Design review of a minibinder against a Mycobacteriaceae serine/threonine protein kinase

The starting design was a helical minibinder of 68 residues, modelled against a serine/threonine protein kinase from Mycobacteriaceae, possibly a single domain of it.

Target sequence: MALPGAAATPPTVPTDSQGYVESPARCGPGQSAVVLGRTALSLVAICGDGRGHYEYRGIRLSDRAVLVLPARKMANGCFGASSDAVDYTVSERKLLLSTGLRVLRDETMTEFLDYRVAAPVTKLSADDHVR

Starting binder: MSEYEAVLKAVETVKEGLKNGKLQEGLKKAKKILANRPEARAKIDIAVAISQDGDLEELLEEILEEYQ

Predicted structure:
């Protein structure tokens, strides 16, 4: 098999304190990014307003369909969001879509950025940021 | 409006959005049509979540058949 991503540099997609710079998954006014994630099929953001309210913003990469839902912080540090029947769970490893106990889609995170662990740098250059 | 008629109208609205490249607007309208029918909204919601590469129309027809 070809080498794994030996150059596991930060993603080339620009980010700032509101998340993805040019994307429908970018956080809205009065919000800042809490968690960003990318899978083979999706781009997701958890956005917060600093007052305990969170929002899930997901984009399906194939057709750029956008989904915006209220989100909740979970006890294990993951985030959950629900639409009528579908639960979206965002973790460092996965974007999981489920209904009740049934898994609908299990998408592996290929990129994950947690703003709670490291302060974002306002100048977006993945190559410049060592810390 | 009967449940079947509401589901039919909602499905047609989503299909129109899909055809016109405005799927999200179609979904929003369909959910308004189904405001008082959470089970039907849930079925459409799941279909959208699991759809891939053009199969949404088939999934929507399967939903509609459940209400005939």
């Amino acid at each position: 098999m070809a080498l794994p991503g030996a150059a596991a540099t930060p993603p080339t997609v620009p980010t700032d304190s509101q998340g993805y710079v040019e994307s429908p998954a970018r956080c809205g006014p009065g919000q800042s990014a809490v968690v960003l994630g990318r899978t083979a099929l999706s781009l997701v953001a958890i956005c917060g307003d600093g007052r305990g309210h969170y929002e899930y913003r997901g984009i399906r990469l194939s057709d750029r369909a956008v989904l915006v839902l209220p989100a909740r912080k979970m006890a294990n540090g993951c985030f959950g969001a629900s639409s009528d029947a579908v639960d979206y769970t965002v973790s460092e490893r996965k974007l999981l879509l489920s209904t009740g106990l049934r898994v609908l889609r299990d998408e592996t995170m290929t990129e994950f950025l947690d703003y709670r662990v490291a302060a974002p740098v306002t100048k977006l250059s993945a190559d410049d940021h060592v810390r | 409006m009967s449940e079947y008629e509401a589901v039919l109208k909602a499905v047609e609205t989503v299909k129109e959005g899909l055809k016109n490249g405005k799927l999200q607007e179609g979904l929003k309208k369909a959910k308004k049509i189904l405001a008082n029918r959470p089970e039907a909204r849930a079925k459409i919601d799941i279909a959208v979540a699991i759809s891939q590469d053009g199969d949404l129309e088939e999934l929507l027809e399967e939903i509609l058949e459940e209400y005939q």

All structures and binding outcomes here were computed, and none was checked by experiment.

The binder rested its third helix on the target's strands and loops. Its R41 formed a salt bridge with target D84, while its D45 hydrogen-bonded to target S83 and the backbone of D84 and A85. Binder I46, A49 and I50 covered a largely nonpolar patch made of target A85, V86, T99 and L104. The backbones of binder V48 and A49 hydrogen-bonded to target R60 and R105, respectively. This design served as the initial running best.

1. The first mutant combined I46Y and I50V in helix 3. I46 had packed against target A85, V86, T99 and L104, and I50 against L104. On this prediction, the pair would make binding much weaker. The mutant could not be placed reliably on the target. A bulky tyrosine may have crowded the patch, or the shorter valine may have left it underfilled.

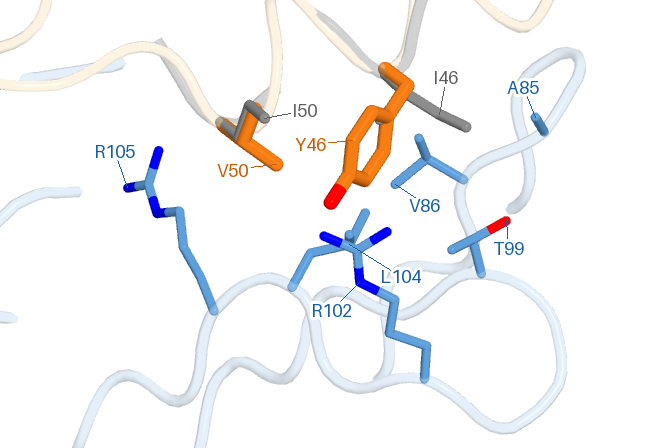
I46Y and I50V overlaid on the earlier pose near target A85, V86, T99 and L104, with old side chains gray, new ones orange and target residues blue. Throughout, dashed lines are the polar contacts of just the one model drawn; the text follows the consensus of the predictions, so the two can differ.

2. R41H and A49D, both in helix 3, replaced the arginine paired with target D84 and the alanine lying against target V86. For the modelled complex, this was a strongly affinity-reducing change, with no dependable binding position. Histidine is shorter than arginine and mostly neutral, and aspartate is costly to bury against valine, so either could have been responsible.

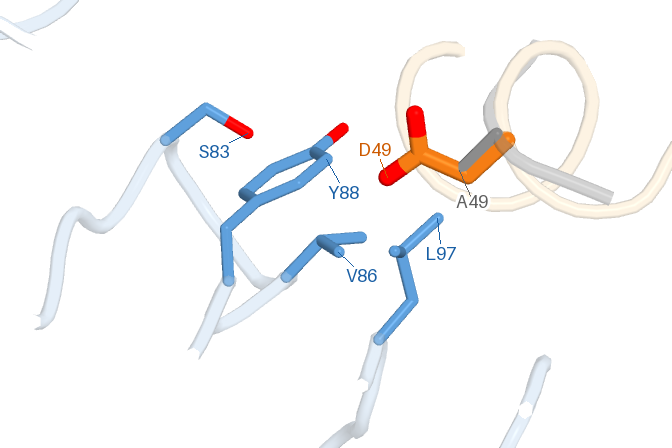
A49D overlaid on the earlier pose, beside target S83, V86, Y88 and L97.

3. Q24V and K31N changed helix 2, where Q24 had grazed target V66 and K31 had grazed target D84. This form of the binder was predicted to grip far less tightly, and its placement was uncertain. Such faint original contacts did not explain so large a loss.

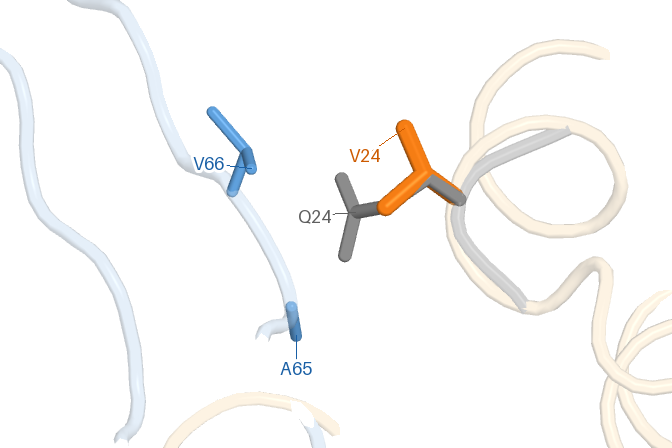
Q24V superimposed on the earlier pose, near target A65 and V66.

4. Q24A shortened the helix 2 residue that brushed target V66, and I50M replaced the helix 3 isoleucine resting on target L104. Predicted binding after these substitutions was sharply reduced. No trustworthy complex emerged. Flexible methionine may have packed less well than branched isoleucine, though its effect could not be separated from that of Q24A.

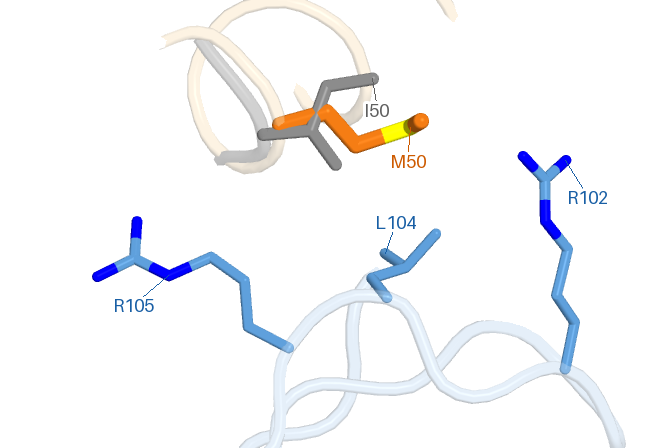
I50M laid onto the earlier pose, with target R102, L104 and R105.

5. L23P and Q24D altered neighbours in helix 2 that had lightly touched target R60 and V66, respectively. Bearing both, the binder was expected to bind less strongly. Its position was unresolved, and the starting design remained the running best. Proline lacks the backbone hydrogen used in helical bonding and may have disturbed the local structure.

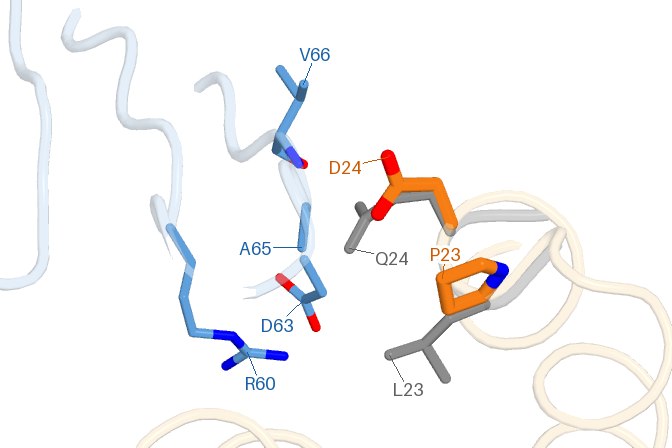
L23P and Q24D overlaid on the earlier pose, near target R60, D63, A65 and V66.

6. V11I changed a helix 1 residue with no consistent target contact, and Q24N shortened the helix 2 amide that skimmed target V66. With this pair, the computed interaction was reinforced, and the mutant became the running best. N24 packed against target V68 and hydrogen-bonded to its backbone, while I11 stayed out of the interface. Binder I46 lost its packing with target V86, and binder V48 its bond to target R60. The shorter amide probably suited the strand's backbone, although V11I may have helped within the fold.

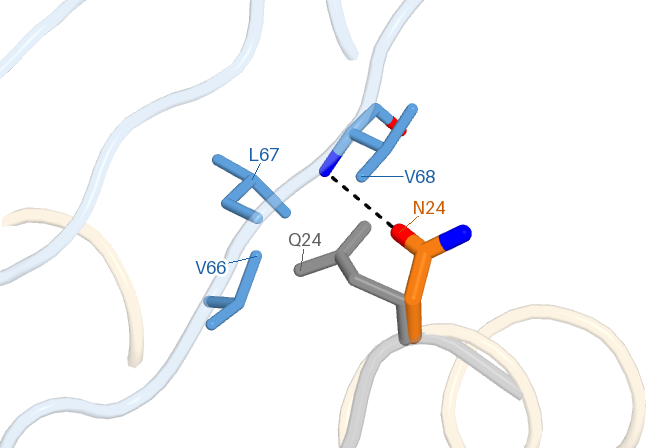
Q24N beside target V66, L67 and V68, with the old binder laid onto the new pose.

7. R41N and D45W both fell in helix 3. R41 had been salt-bridged to target D84, and D45 had hydrogen-bonded to target S83 and the backbone of D84 and A85. The prediction was that they would make binding weaker. N41 hydrogen-bonded to target D84, and W45 packed against target L67 and S83. Binder N24 also reached target L67, and binder V48 regained its bond to target R60. These gains apparently did not repay the lost salt bridge and loop hydrogen bonds.

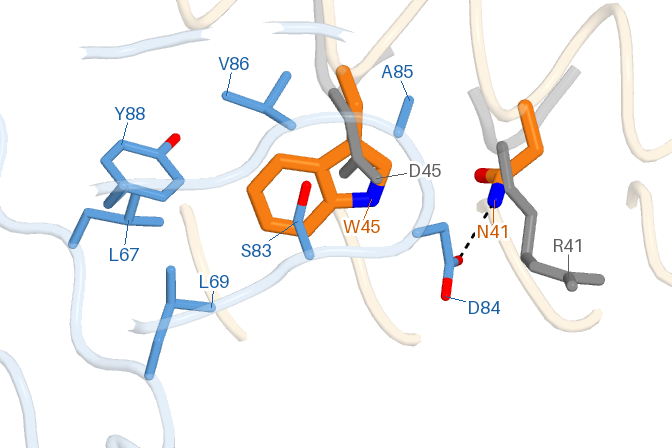
R41N and D45W with target L67, S83, D84 and A85.

8. A42E in helix 3 came with G54P in the following loop, positions in marginal contact with target A85 and D63, respectively. In the model, this was a heavily affinity-reducing change that left no credible docking. Glutamate may have been repelled by nearby target D84, or proline may have strained a turn that needed glycine's flexibility.

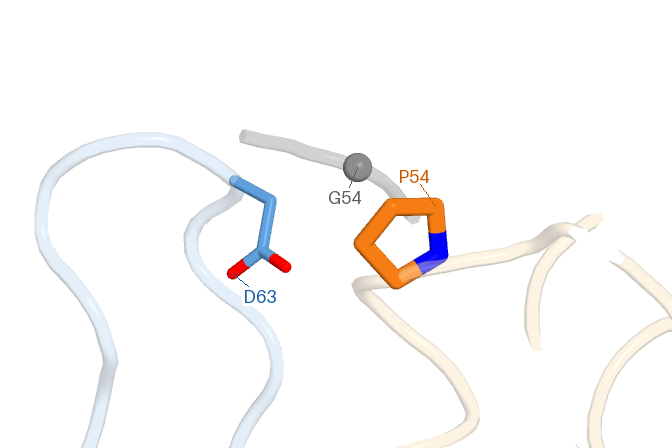
G54P superimposed on the earlier pose, near target D63.

9. K31G removed a helix 2 lysine that, in the running best, packed and formed a salt bridge with target D84. V48E replaced a helix 3 valine that just reached target R60. The resulting binder had a much looser predicted grip and no well-defined position. Loss of the charge pair, a helix loosened by glycine, or a carboxylate near nonpolar target residues could each have contributed.

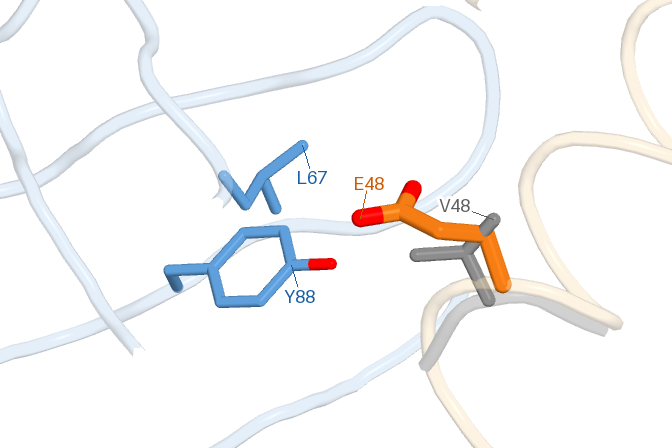
V48E laid onto the earlier pose, beside target L67 and Y88.

10. N24D put a charge on the helix 2 residue bonded to the backbone of target V68, and D45L replaced the helix 3 aspartate bonded to the target's S83 to A85 loop. Computed binding afterwards was greatly reduced, and the binder could not be positioned with confidence. Neither a charged aspartate nor a leucine side chain can donate a hydrogen bond, and leucine cannot accept one, so both polar attachments may have suffered.

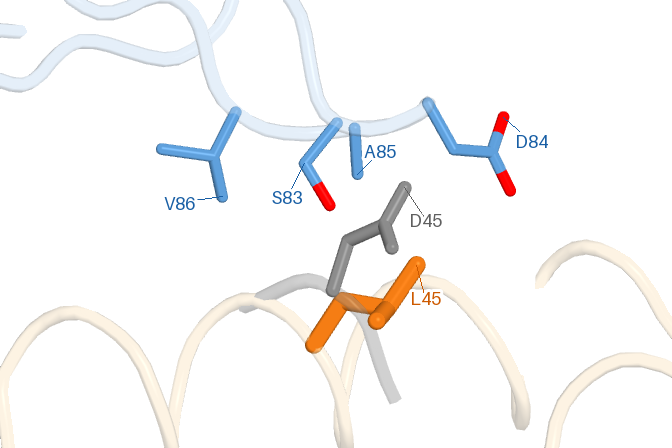
D45L with target S83, D84, A85 and V86.

11. L23F enlarged a helix 2 residue that lay against target A65, and Y67F removed a hydroxyl in helix 4, with no lasting target contact. Carrying these substitutions, the binder was predicted to bind much more strongly, and it became the running best. F23 still packed against target A65, and F67 remained outside the interface. Binder L18 gained packing with target D63 and A65, and binder N24 with target L67. The ring at 23 may have settled helices 1 and 2 against the target, but an internal effect of Y67F was also possible.

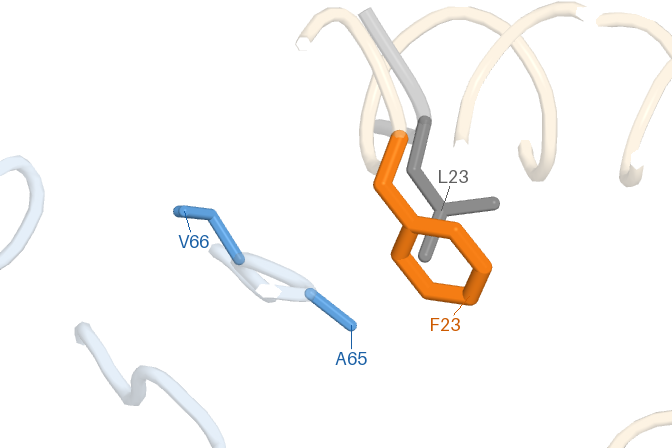
L23F beside target A65 and V66.

12. A42N and D45L changed helix 3, where A42 had grazed target A85 and D45 had hydrogen-bonded to the target's S83 to A85 loop. Owing to the pair, the modelled interaction was undermined. N42 only brushed target D84 and A85, and L45 packed against D84 without hydrogen bonds. Binder K31 and A49 lost their packing with target D84 and V86, respectively. As with tryptophan earlier, packing at 45 seemed a poor replacement for aspartate's hydrogen bonds.

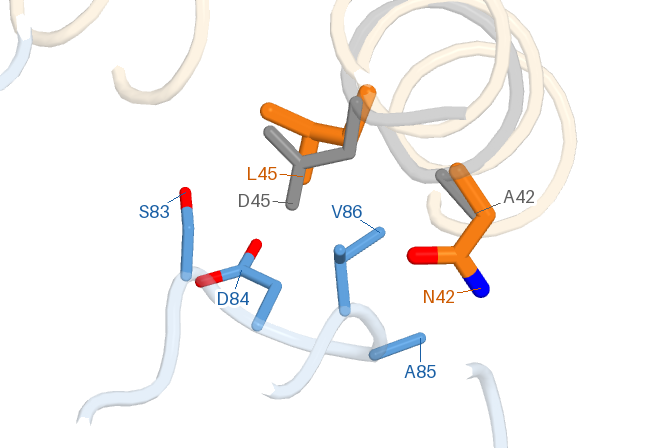
A42N and D45L with target S83, D84, A85 and V86.

13. I50M replaced the helix 3 residue that packed against target L104 and bonded through its backbone to target R105. L56E changed a helix 4 leucine at the fringe of target R60 and D63. By this prediction, binding would be far weaker. No reliable arrangement was found. A second loss involving methionine suggested a preference for isoleucine at 50, although a charge at 56 could also have unsettled the fold.

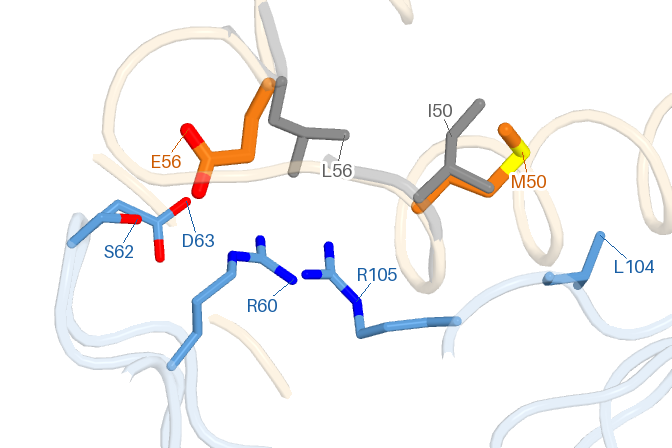
I50M and L56E overlaid on the earlier pose, near target R60, D63, L104 and R105.

14. K31A truncated the helix 2 lysine that hydrogen-bonded to target S83 and paired with target D84, while G54L enlarged a loop residue skimming target S62. For the computed complex, the change was severely affinity-reducing, and the binding geometry was uncertain. Alanine could not supply lysine's polar contacts, and leucine, like proline before it, may have fitted the turn poorly.

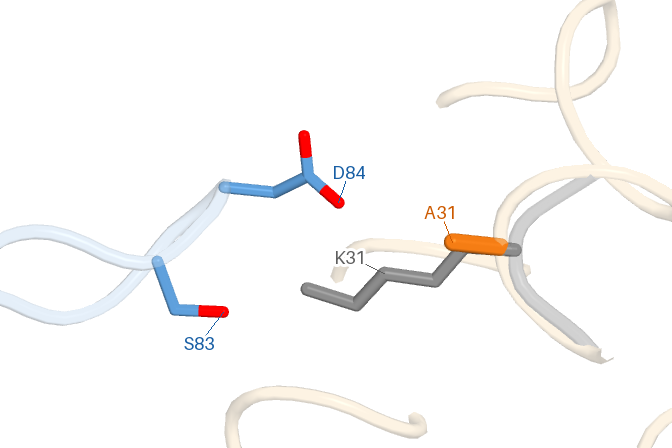
K31A superimposed on the earlier pose, beside target S83 and D84.

15. R41E reversed the helix 3 charge paired with target D84, and Q52M changed a loop residue in slight contact with target L41 and R105. This form was expected to hold the target much less tightly, and it had no convincing placement. Repulsion between E41 and target D84 was a plausible cause, in keeping with the other losses when 41 gave up its positive charge.

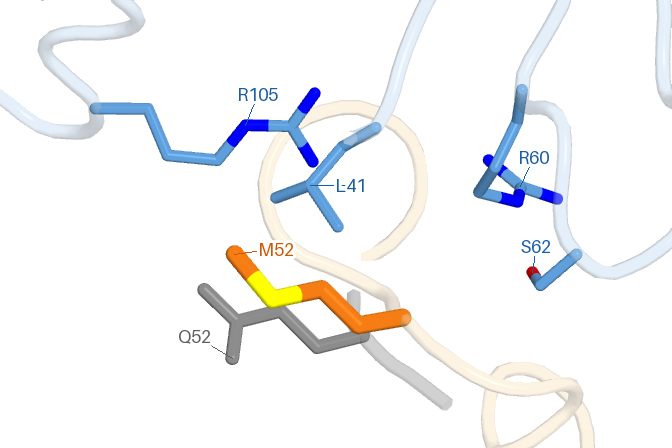
Q52M with target L41, R60, S62 and R105.

16. S51Y enlarged a loop serine whose backbone had hydrogen-bonded to target R105, and I63V trimmed a helix 4 residue without regular target contact. Predicted binding after the two substitutions was improved, making this mutant the running best. Y51 packed against target R60 and D63, hydrogen-bonded to D63, and bonded through its own backbone to R60. Binder D45 gained a bond to the backbone of target V86, and the backbone of binder A49 gained one to target R60. V63 stayed out of the interface. Tyrosine's ring and hydroxyl probably suited this charged surface, though I63V was not tested separately.

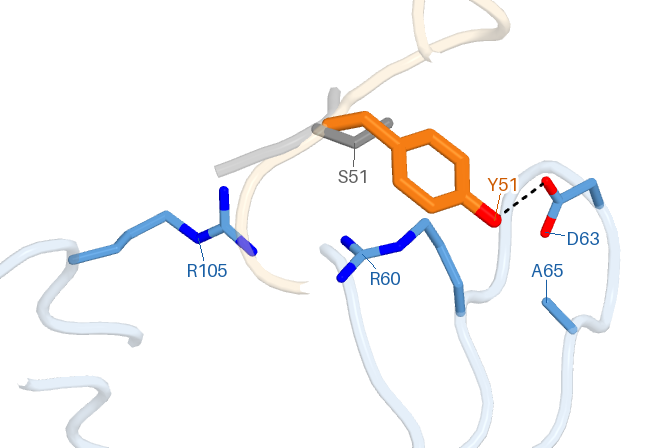
S51Y with target R60, D63, A65 and R105.

The best design overall was mutant 16, which carried V11I, L23F, Q24N, S51Y, I63V and Y67F. Its interface was confidently modelled, and its predicted binding was far better than that of the start.

Final binder: MSEYEAVLKAIETVKEGLKNGKFNEGLKKAKKILANRPEARAKIDIAVAIYQDGDLEELLEEVLEEFQ

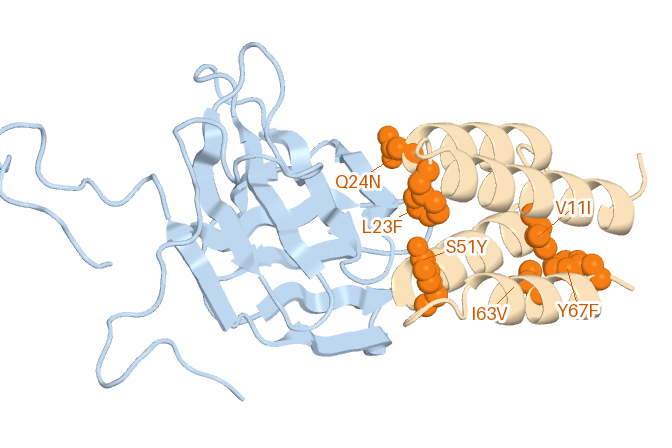
The whole final complex, with the target pale blue, the binder pale orange and the side chains that differ from the start as orange spheres.

The predictions favored a binder that held the target's S83 to V86 loop with polar groups: aspartate at binder position 45 for hydrogen bonds, with arginine at 41 and lysine at 31 near target D84. Alongside these, they favored isoleucines at 46 and 50 and a small alanine at 49 over target A85, V86 and L104. The better designs added phenylalanine at 23 and the original leucine at 18 against target A65, asparagine at 24 against the backbone of target V68, and tyrosine at 51 against target R60 and D63.

The predictions disfavored mutants that removed the positive charge at binder 31 or 41, made 45 hydrophobic, reshaped 46 or 50, placed acids at 24, 42, 48, 49 or 56, put proline at 23, or replaced glycine at 54. Every mutant carried two substitutions, so each of these single-position preferences remains an inference.